The target is a muconolactone isomerase domain-containing protein from a Dehalococcoidia bacterium.

Target sequence: MASGASRRPYGSLPTSRPGVTGPERGVAGVLFSVRLVSRQPADLDAEAWQGVVAQQLAATKALRDEGKIKAIYRETGSGVLAIFDVTDAAEMDQILAGLPMGRYFSSVSANAIWDMGPALENA

Starting nanobody, numbered sequentially along the chain: EVQLVESGGGVVQPGGSLRLSCVASRITLRDRIMAWYRQTPGNQRDWLATIFPNGFTNYADSVKGRFTVSRDNAKNTVYLQMNSLRPEDTALYYCRDLVGKYWGQGTLVTVSS

A model of the two together, with the target as the first chain:
């Protein structure tokens, strides 16, 4: 193993970058690709449904502002794709279980993923 | 009308503890996503902690391990337990219903060294 002045004695482990505006969490835990599809249920009128949508949007904004959602997109004609950064799969399940739209999702998927960007930089 | 009333603030020495309360009227907090914020003069309000109806909680790094948010649905109240207080925790503390976007007048915490 080559060693030089820029090499740390403990290897080259990634660390969080403190001091960046907002939390710079990097990959502090496990990333999940989450897809959520919902539709208004037949037994809920439009006003009640808009209340559920408002609660879901507030939850989503809070999760993003708090560093649990790294990116979120509308998949045109379908649902939502979000990238979560969480401690583990148990936390991912707890977050999904607490979403206001929970029982109104017709489809939920969550897959563990990892950032290939650093591997590409070393190619 | 909906009101959120914070209480429990005061003057405490560094290393001390306080428990803040947020009592709601005209809404039931059971199904609400509730959060605590604080503000120092001349600065924006800083997020501290959030609690979801299912019990999921999240904390800002600056308070993680020292502050605990909790909920008592029977009393329609959300709490912020603050331990190991530091002078930089001196601020006006607010609770918020994230859907309704209501802010109270807050409760003042002063940590005097």
């Amino acid at each position: 193993m080559a060693s030089g002045a820029s090499r740390r004695p403990y290897g080259s482990l990634p660390t969080s970058r403190p001091g960046v505006t907002g939390p710079e969490r990097g990959v502090a835990g496990v990333l999940f690709s989450v897809r959520l599809v919902s539709r208004q249920p037949a037994d809920l009128d439009a006003e009640a449904w808009q209340g559920v949508v408002a609660q879901q949007l507030a939850a989503t904004k809070a999760l993003r502002d708090e560093g649990k959602i790294k990116a979120i997109y509308r998949e045109t004609g379908s649902g939502v794709l979000a990238i979560f950064d969480v401690t583990d799969a148990a936390e991912m399940d707890q977050i999904l279980a607490g979403l206001p739209m929970g029982r109104y999702f017709s489809s939920v998927s969550a897959n563990a993923i990892w950032d290939m960007g650093p591997a590409l930089e070393n190619a | 009308e909906v009101q959120l009333v914070e209480s429990g603030g005061g003057v405490v020495q560094p290393g001390g503890s306080l428990r803040l309360s947020c009592v709601a009227s005209r809404i039931t907090l059971r199904d609400r996503i509730m959060a605590w914020y604080r503000q120092t003069p001349g600065n924006q309000r800083d997020w501290l902690a959030t609690i979801f109806p299912n019990g999921f909680t999240n904390y800002a790094d600056s308070v993680k391990g020292r502050f605990t948010v909790s909920r008592d649905n029977a009393k329609n109240t959300v709490y912020l337990q603050m331990n190991s207080l530091r002078p930089e925790d001196t601020a006006l503390y607010y609770c918020r219903d994230l859907v309704g976007k209501y802010w109270g007048q807050g409760t003042l915490v002063t940590v005097s060294s």

All structures and changes in binding described here are computed, not measured.

## Step 1: Position 58

What does N58L do in the binder's CDR2? Computed binding drops sharply. Asn58 hydrogen-bonds to the side chain and backbone of target Glu66 and rests against Lys68. Leucine's side chain cannot make those bonds, and the variant has no reliable pose.

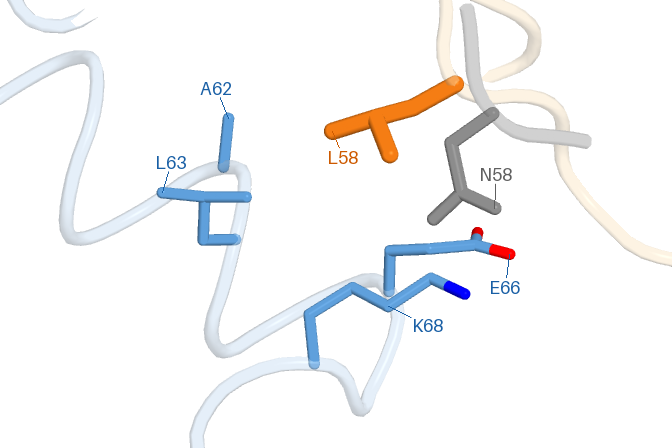
N58L near target Glu66 and Lys68, with the old side chain gray, the new one orange and target residues blue. The close-ups each come from a single predicted structure, whose polar contacts are dashed; the text follows the consensus of the predictions, so the two can differ.

## Step 2: Position 53

How does P53L, also in CDR2, fare? The modelled interface improves. Pro53 has no steady partner, whereas leucine reaches Pro100 in a target loop, plausibly a useful nonpolar contact. Binder Phe52 also gains target Ala62, while Phe56 loses Gln94. This becomes the parent sequence.

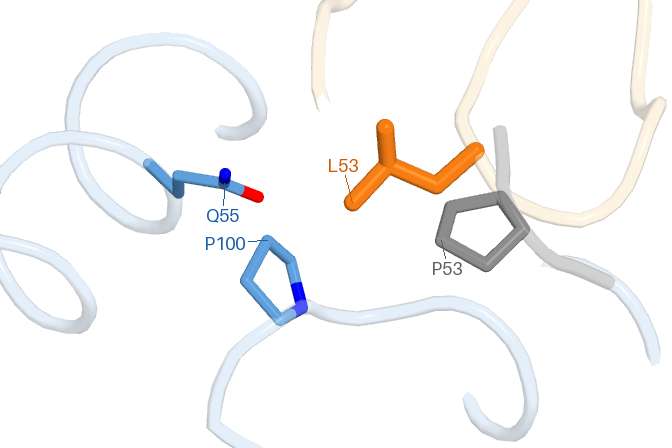
P53L with target Gln55 and Pro100.

## Step 3: Across CDR2

What comes of combining F52I, N54L, F56Y and N58K? The set is predicted to be very damaging. In the parent, Phe52 lies against target Ala62 and Leu63, Phe56 against Glu91 and Ile95, and Asn54 hydrogen-bonds to the Gln94 backbone. All three change along with Asn58, so no single mutation can be blamed for the uncertain pose.

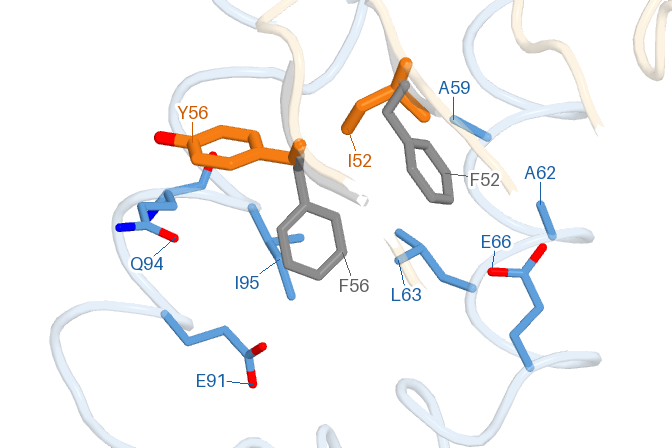
F56Y and F52I overlaid on the parent's pose, near target Ala62, Leu63, Glu91 and Ile95.

## Step 4: All three loops

And I33M, F52L, L53D and V99I together? The modelled interface deteriorates badly, leaving no dependable pose. The parent's Ile33 in CDR1 covers target Ala58 and Ala59, and Val99 in CDR3 meets Gln55 and Ala58. Reshaping these contacts, removing the Phe52 ring or putting a charge beside target Pro100 could each contribute.

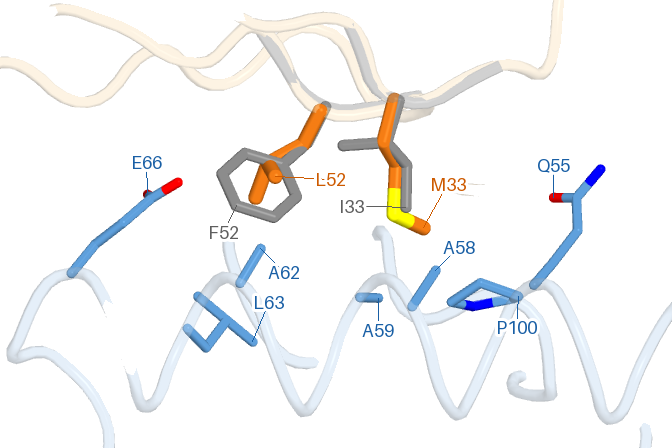
F52L and I33M overlaid on the parent's pose, near target Ala58, Ala59, Ala62 and Leu63.

## Step 5: Charge and bulk in CDR2

What happens with F52D, N54Y, F56W and N58T? Computed binding falls steeply, and the binder cannot be placed reliably. Aspartate brings charge to the nonpolar patch at target Ala62 and Leu63, while larger rings may crowd the helix carrying Ile95 and Gly98. Neither explanation is tested separately.

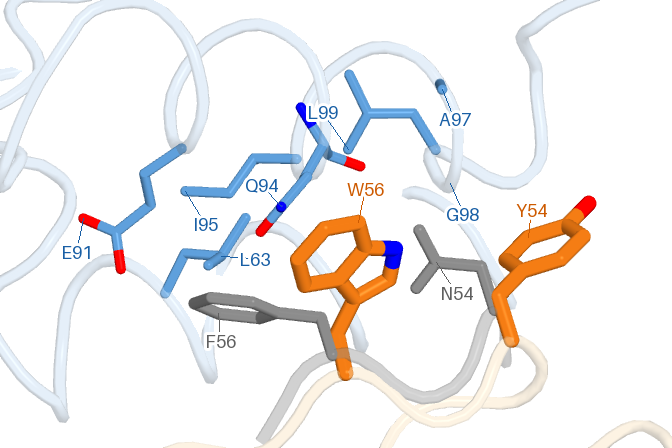
F56W and N54Y overlaid on the parent's pose, near target Gln94, Ile95 and Gly98.

## Step 6: Position 98

How does the binder take L98D in CDR3? It is predicted to be severely damaging. Leu98 only grazes target Ala58 and Ala62; aspartate settles against Ala58 and the pose shifts. Alanine offers a charge no partner, though that hardly explains so large a loss.

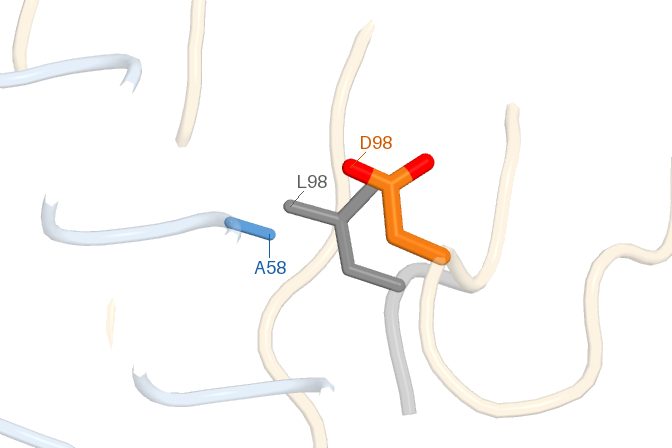
L98D beside target Ala58, with the old binder overlaid on the new pose.

## Step 7: Position 58 with Leu53

What does N58L do now that Leu53 is present? Computed binding goes down. Leu58 contacts target Ala62, Leu63, Glu66 and Lys68, but the hydrogen bonds to Glu66 from Asn58 and binder Trp47 and Thr50 disappear. New contacts elsewhere apparently do not compensate in this background.

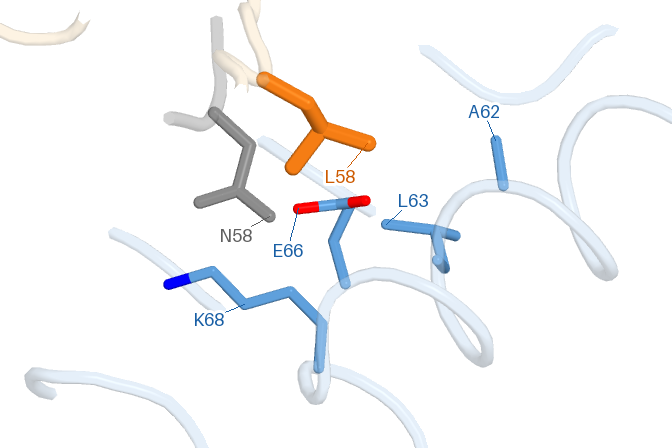
N58L with target Ala62, Leu63, Glu66 and Lys68.

## Step 8: A polar side chain at 53

Does L53N make a difference? The modelled interface deteriorates greatly, with no trustworthy pose. Asparagine is close to leucine in size but polar, which suggests that target Pro100 needs a nonpolar neighbor.

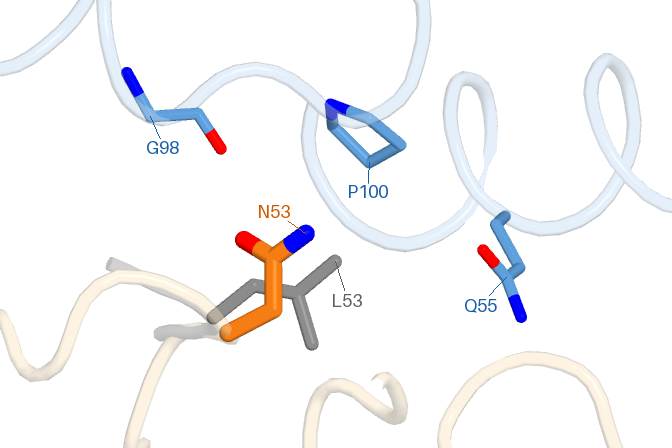
L53N near target Gln55, Gly98 and Pro100.

## Step 9: CDR1 and CDR2

What about D31R, L53K, N54G and N58H? Together they are predicted to be highly damaging, and the pose becomes uncertain. In the parent, Asp31's backbone hydrogen-bonds to target Gln55. The set reverses that residue's charge, replaces the leucine facing Pro100 and removes both CDR2 asparagines, so the cause is unresolved.

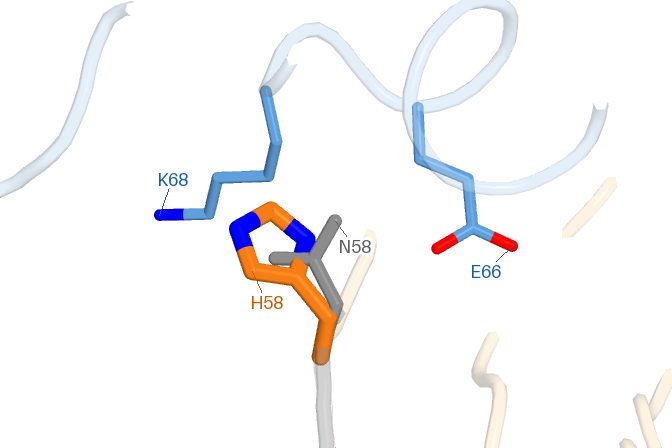
N58H overlaid on the parent's pose, near target Glu66 and Lys68.

## Step 10: Position 32

Where does R32S in CDR1 lead? Computed binding goes up. Neither arginine nor serine touches the target consistently, so contacts do not explain the gain. Ser32 joins Leu53 in the parent sequence.

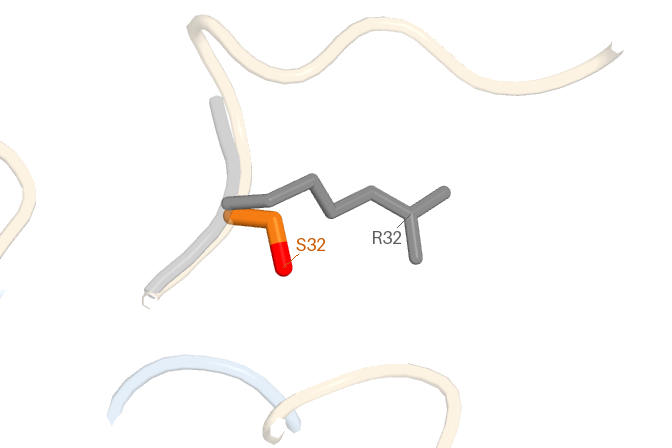
R32S, with no target residue close enough to draw.

## Step 11: Position 58 with Ser32

How does N58L behave in this parent? The modelled interface deteriorates sharply. Asn58 still hydrogen-bonds to target Glu66 and leans on Lys68, and substituting leucine alone leaves no credible pose.

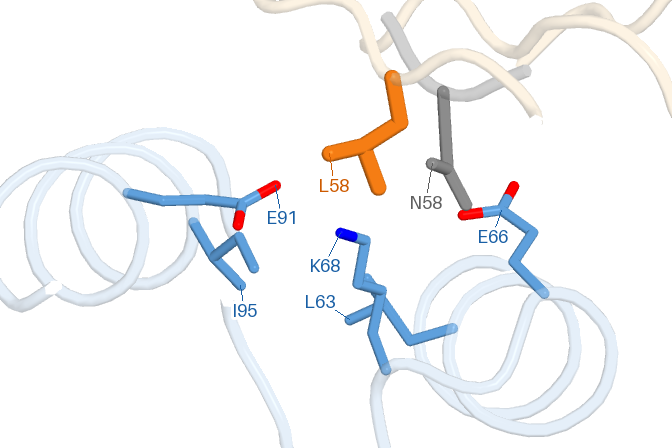
N58L near target Leu63, Glu66 and Lys68.

## Step 12: Position 52

What is the effect of F52L on its own? It is predicted to be very damaging, with no settled pose. Phe52 spans Ala59, Ala62 and Leu63 on a target helix. Leucine is also hydrophobic, so the ring's size and flat shape probably matter.

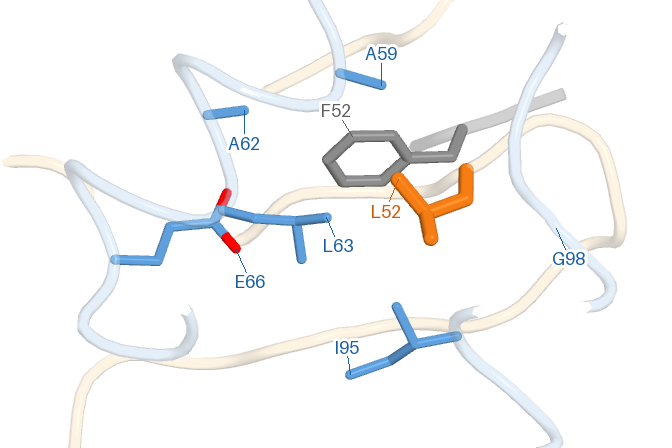
F52L near target Ala59, Ala62 and Leu63.

## Step 13: Positions 31, 58, 98 and 99

How do D31N, N58S, L98I and V99S combine? Computed binding goes far down. Ser58 hydrogen-bonds to target Lys68 and Glu91 instead of Glu66, and Ile98 meets Ala62. However, position 31 loses its backbone bond to Gln55, position 99 loses Ala58, and binder Ile33 leaves Ala58 and Ala59 for Pro100. Weaker coverage of that helix may outweigh the new bonds.

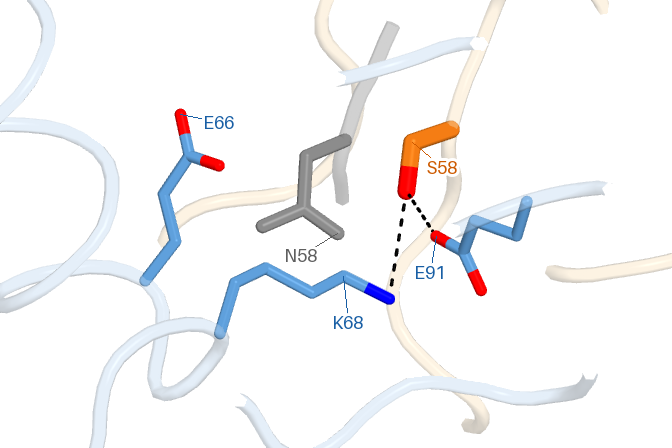
N58S with target Glu66, Lys68 and Glu91.

## Step 14: CDR2 and CDR3

What follows from T57A, N58L, L98D and V99G? The combination is predicted to be advantageous, and all four enter the parent sequence. The pose shifts, with Leu58 against target Ala62, Leu63, Glu66 and Lys68. Position 57 has no steady contact before or after, and Asp98 and Gly99 only brush the target. Binder Ile33 takes over from Asp31 in making a backbone bond to Gln55 and trades Ala58 for Pro100. Phe52 gains target Gly98, while Trp47 loses its bond to Glu66.

N58L and L98D each hurt alone, so context matters. Removing the Val99 side chain may allow a fit that suits them, but no variant isolates this.

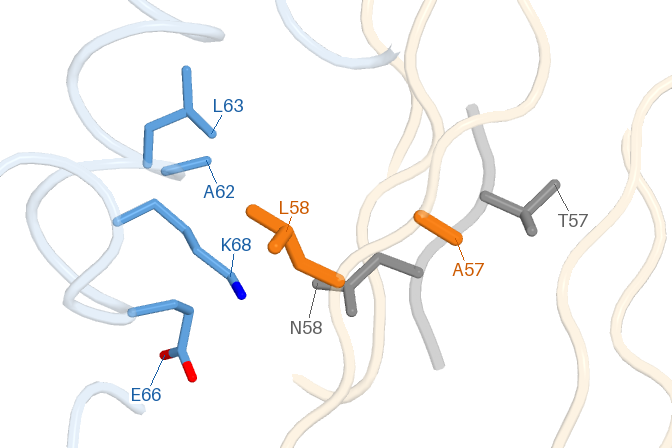
N58L and T57A with target Ala62, Leu63, Glu66 and Lys68.

## Step 15: Positions 32, 50, 56 and 59

What do S32M, T50V, F56L and Y59S bring? The modelled interface deteriorates. Met32 contacts target Gln55 more fully, but binder Asp97 loses its hydrogen bond there. Leu56 keeps target Ile95 and swaps Glu91 for Gln94, while positions 50 and 59 stay marginal. Target Glu66 gains a salt bridge with binder Lys64 but also a like-charged neighbor in Asp61. Repulsion or the lost bond may contribute, and the parent stays.

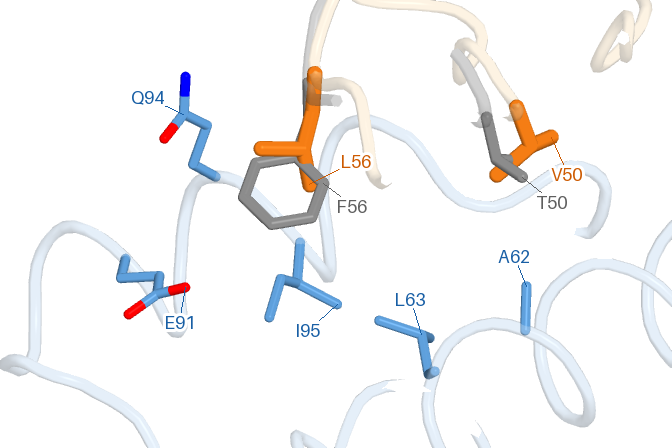
F56L and T50V near target Ala62, Glu91, Gln94 and Ile95.

## Step 16: Positions 32, 53, 58 and 99

What results from S32Y, L53I, L58S and G99V? Computed binding drops steeply, and no reliable pose emerges. The set reshapes Leu53, which lies against target Gly98 and Pro100, shrinks Leu58, and adds bulk at two positions near target Gln55. Any of these could disturb the fit.

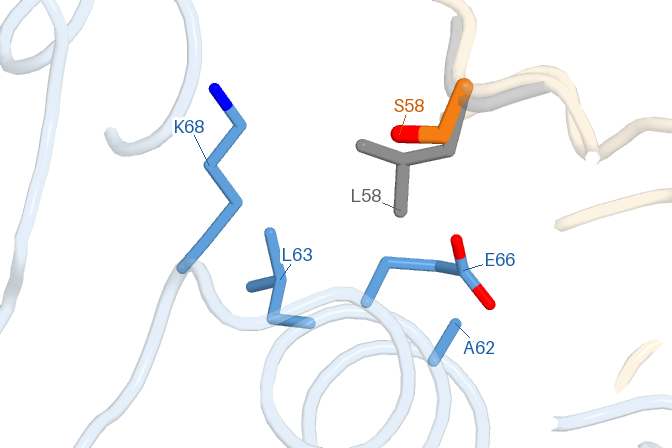
L58S overlaid on the parent's pose, near target Ala62, Leu63, Glu66 and Lys68.

## What this target wants

The best design comes from step 14 and carries R32S, P53L, T57A, N58L, L98D and V99G. Its modelled interface is confident and much improved over the start.

Final sequence: EVQLVESGGGVVQPGGSLRLSCVASRITLRDSIMAWYRQTPGNQRDWLATIFLNGFALYADSVKGRFTVSRDNAKNTVYLQMNSLRPEDTALYYCRDDGGKYWGQGTLVTVSS

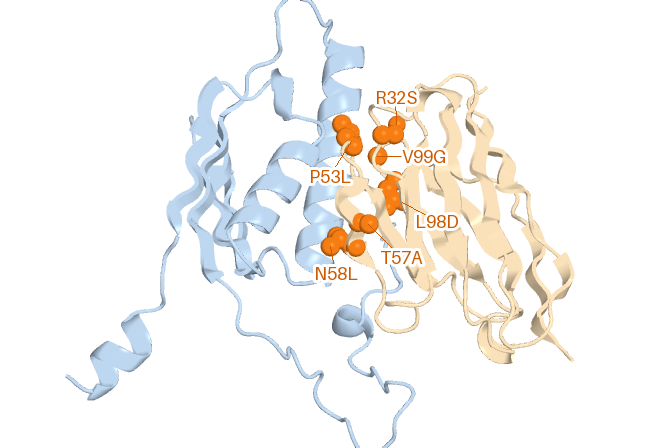
The final complex, with the target pale blue, the binder pale orange and side chains that differ from the start as orange spheres.

The predictions favor a largely hydrophobic CDR2. Position 52 prefers phenylalanine, covering target Ala59, Leu63, Gly98 and Leu99. Position 53 favors leucine against Pro100, with a backbone hydrogen bond to Gly98. Asn54 bonds to the target's Gln94 backbone and Phe56 covers Glu91 and Ile95, though neither is tested alone.

Around this core, binder Ile33 contacts target Ala59 and Pro100, its backbone and Asp97 hydrogen-bond to Gln55, and framework Trp47 rests on Glu66. Serine is favored over arginine at binder position 32.

Position 58 depends on context: asparagine bonded to target Glu66 is favored in the earlier parents, and leucine wins only alongside Ala57, Asp98 and Gly99. The predictions argue against introducing N58L or L98D alone, putting a polar side chain at 53, or giving up the ring at 52.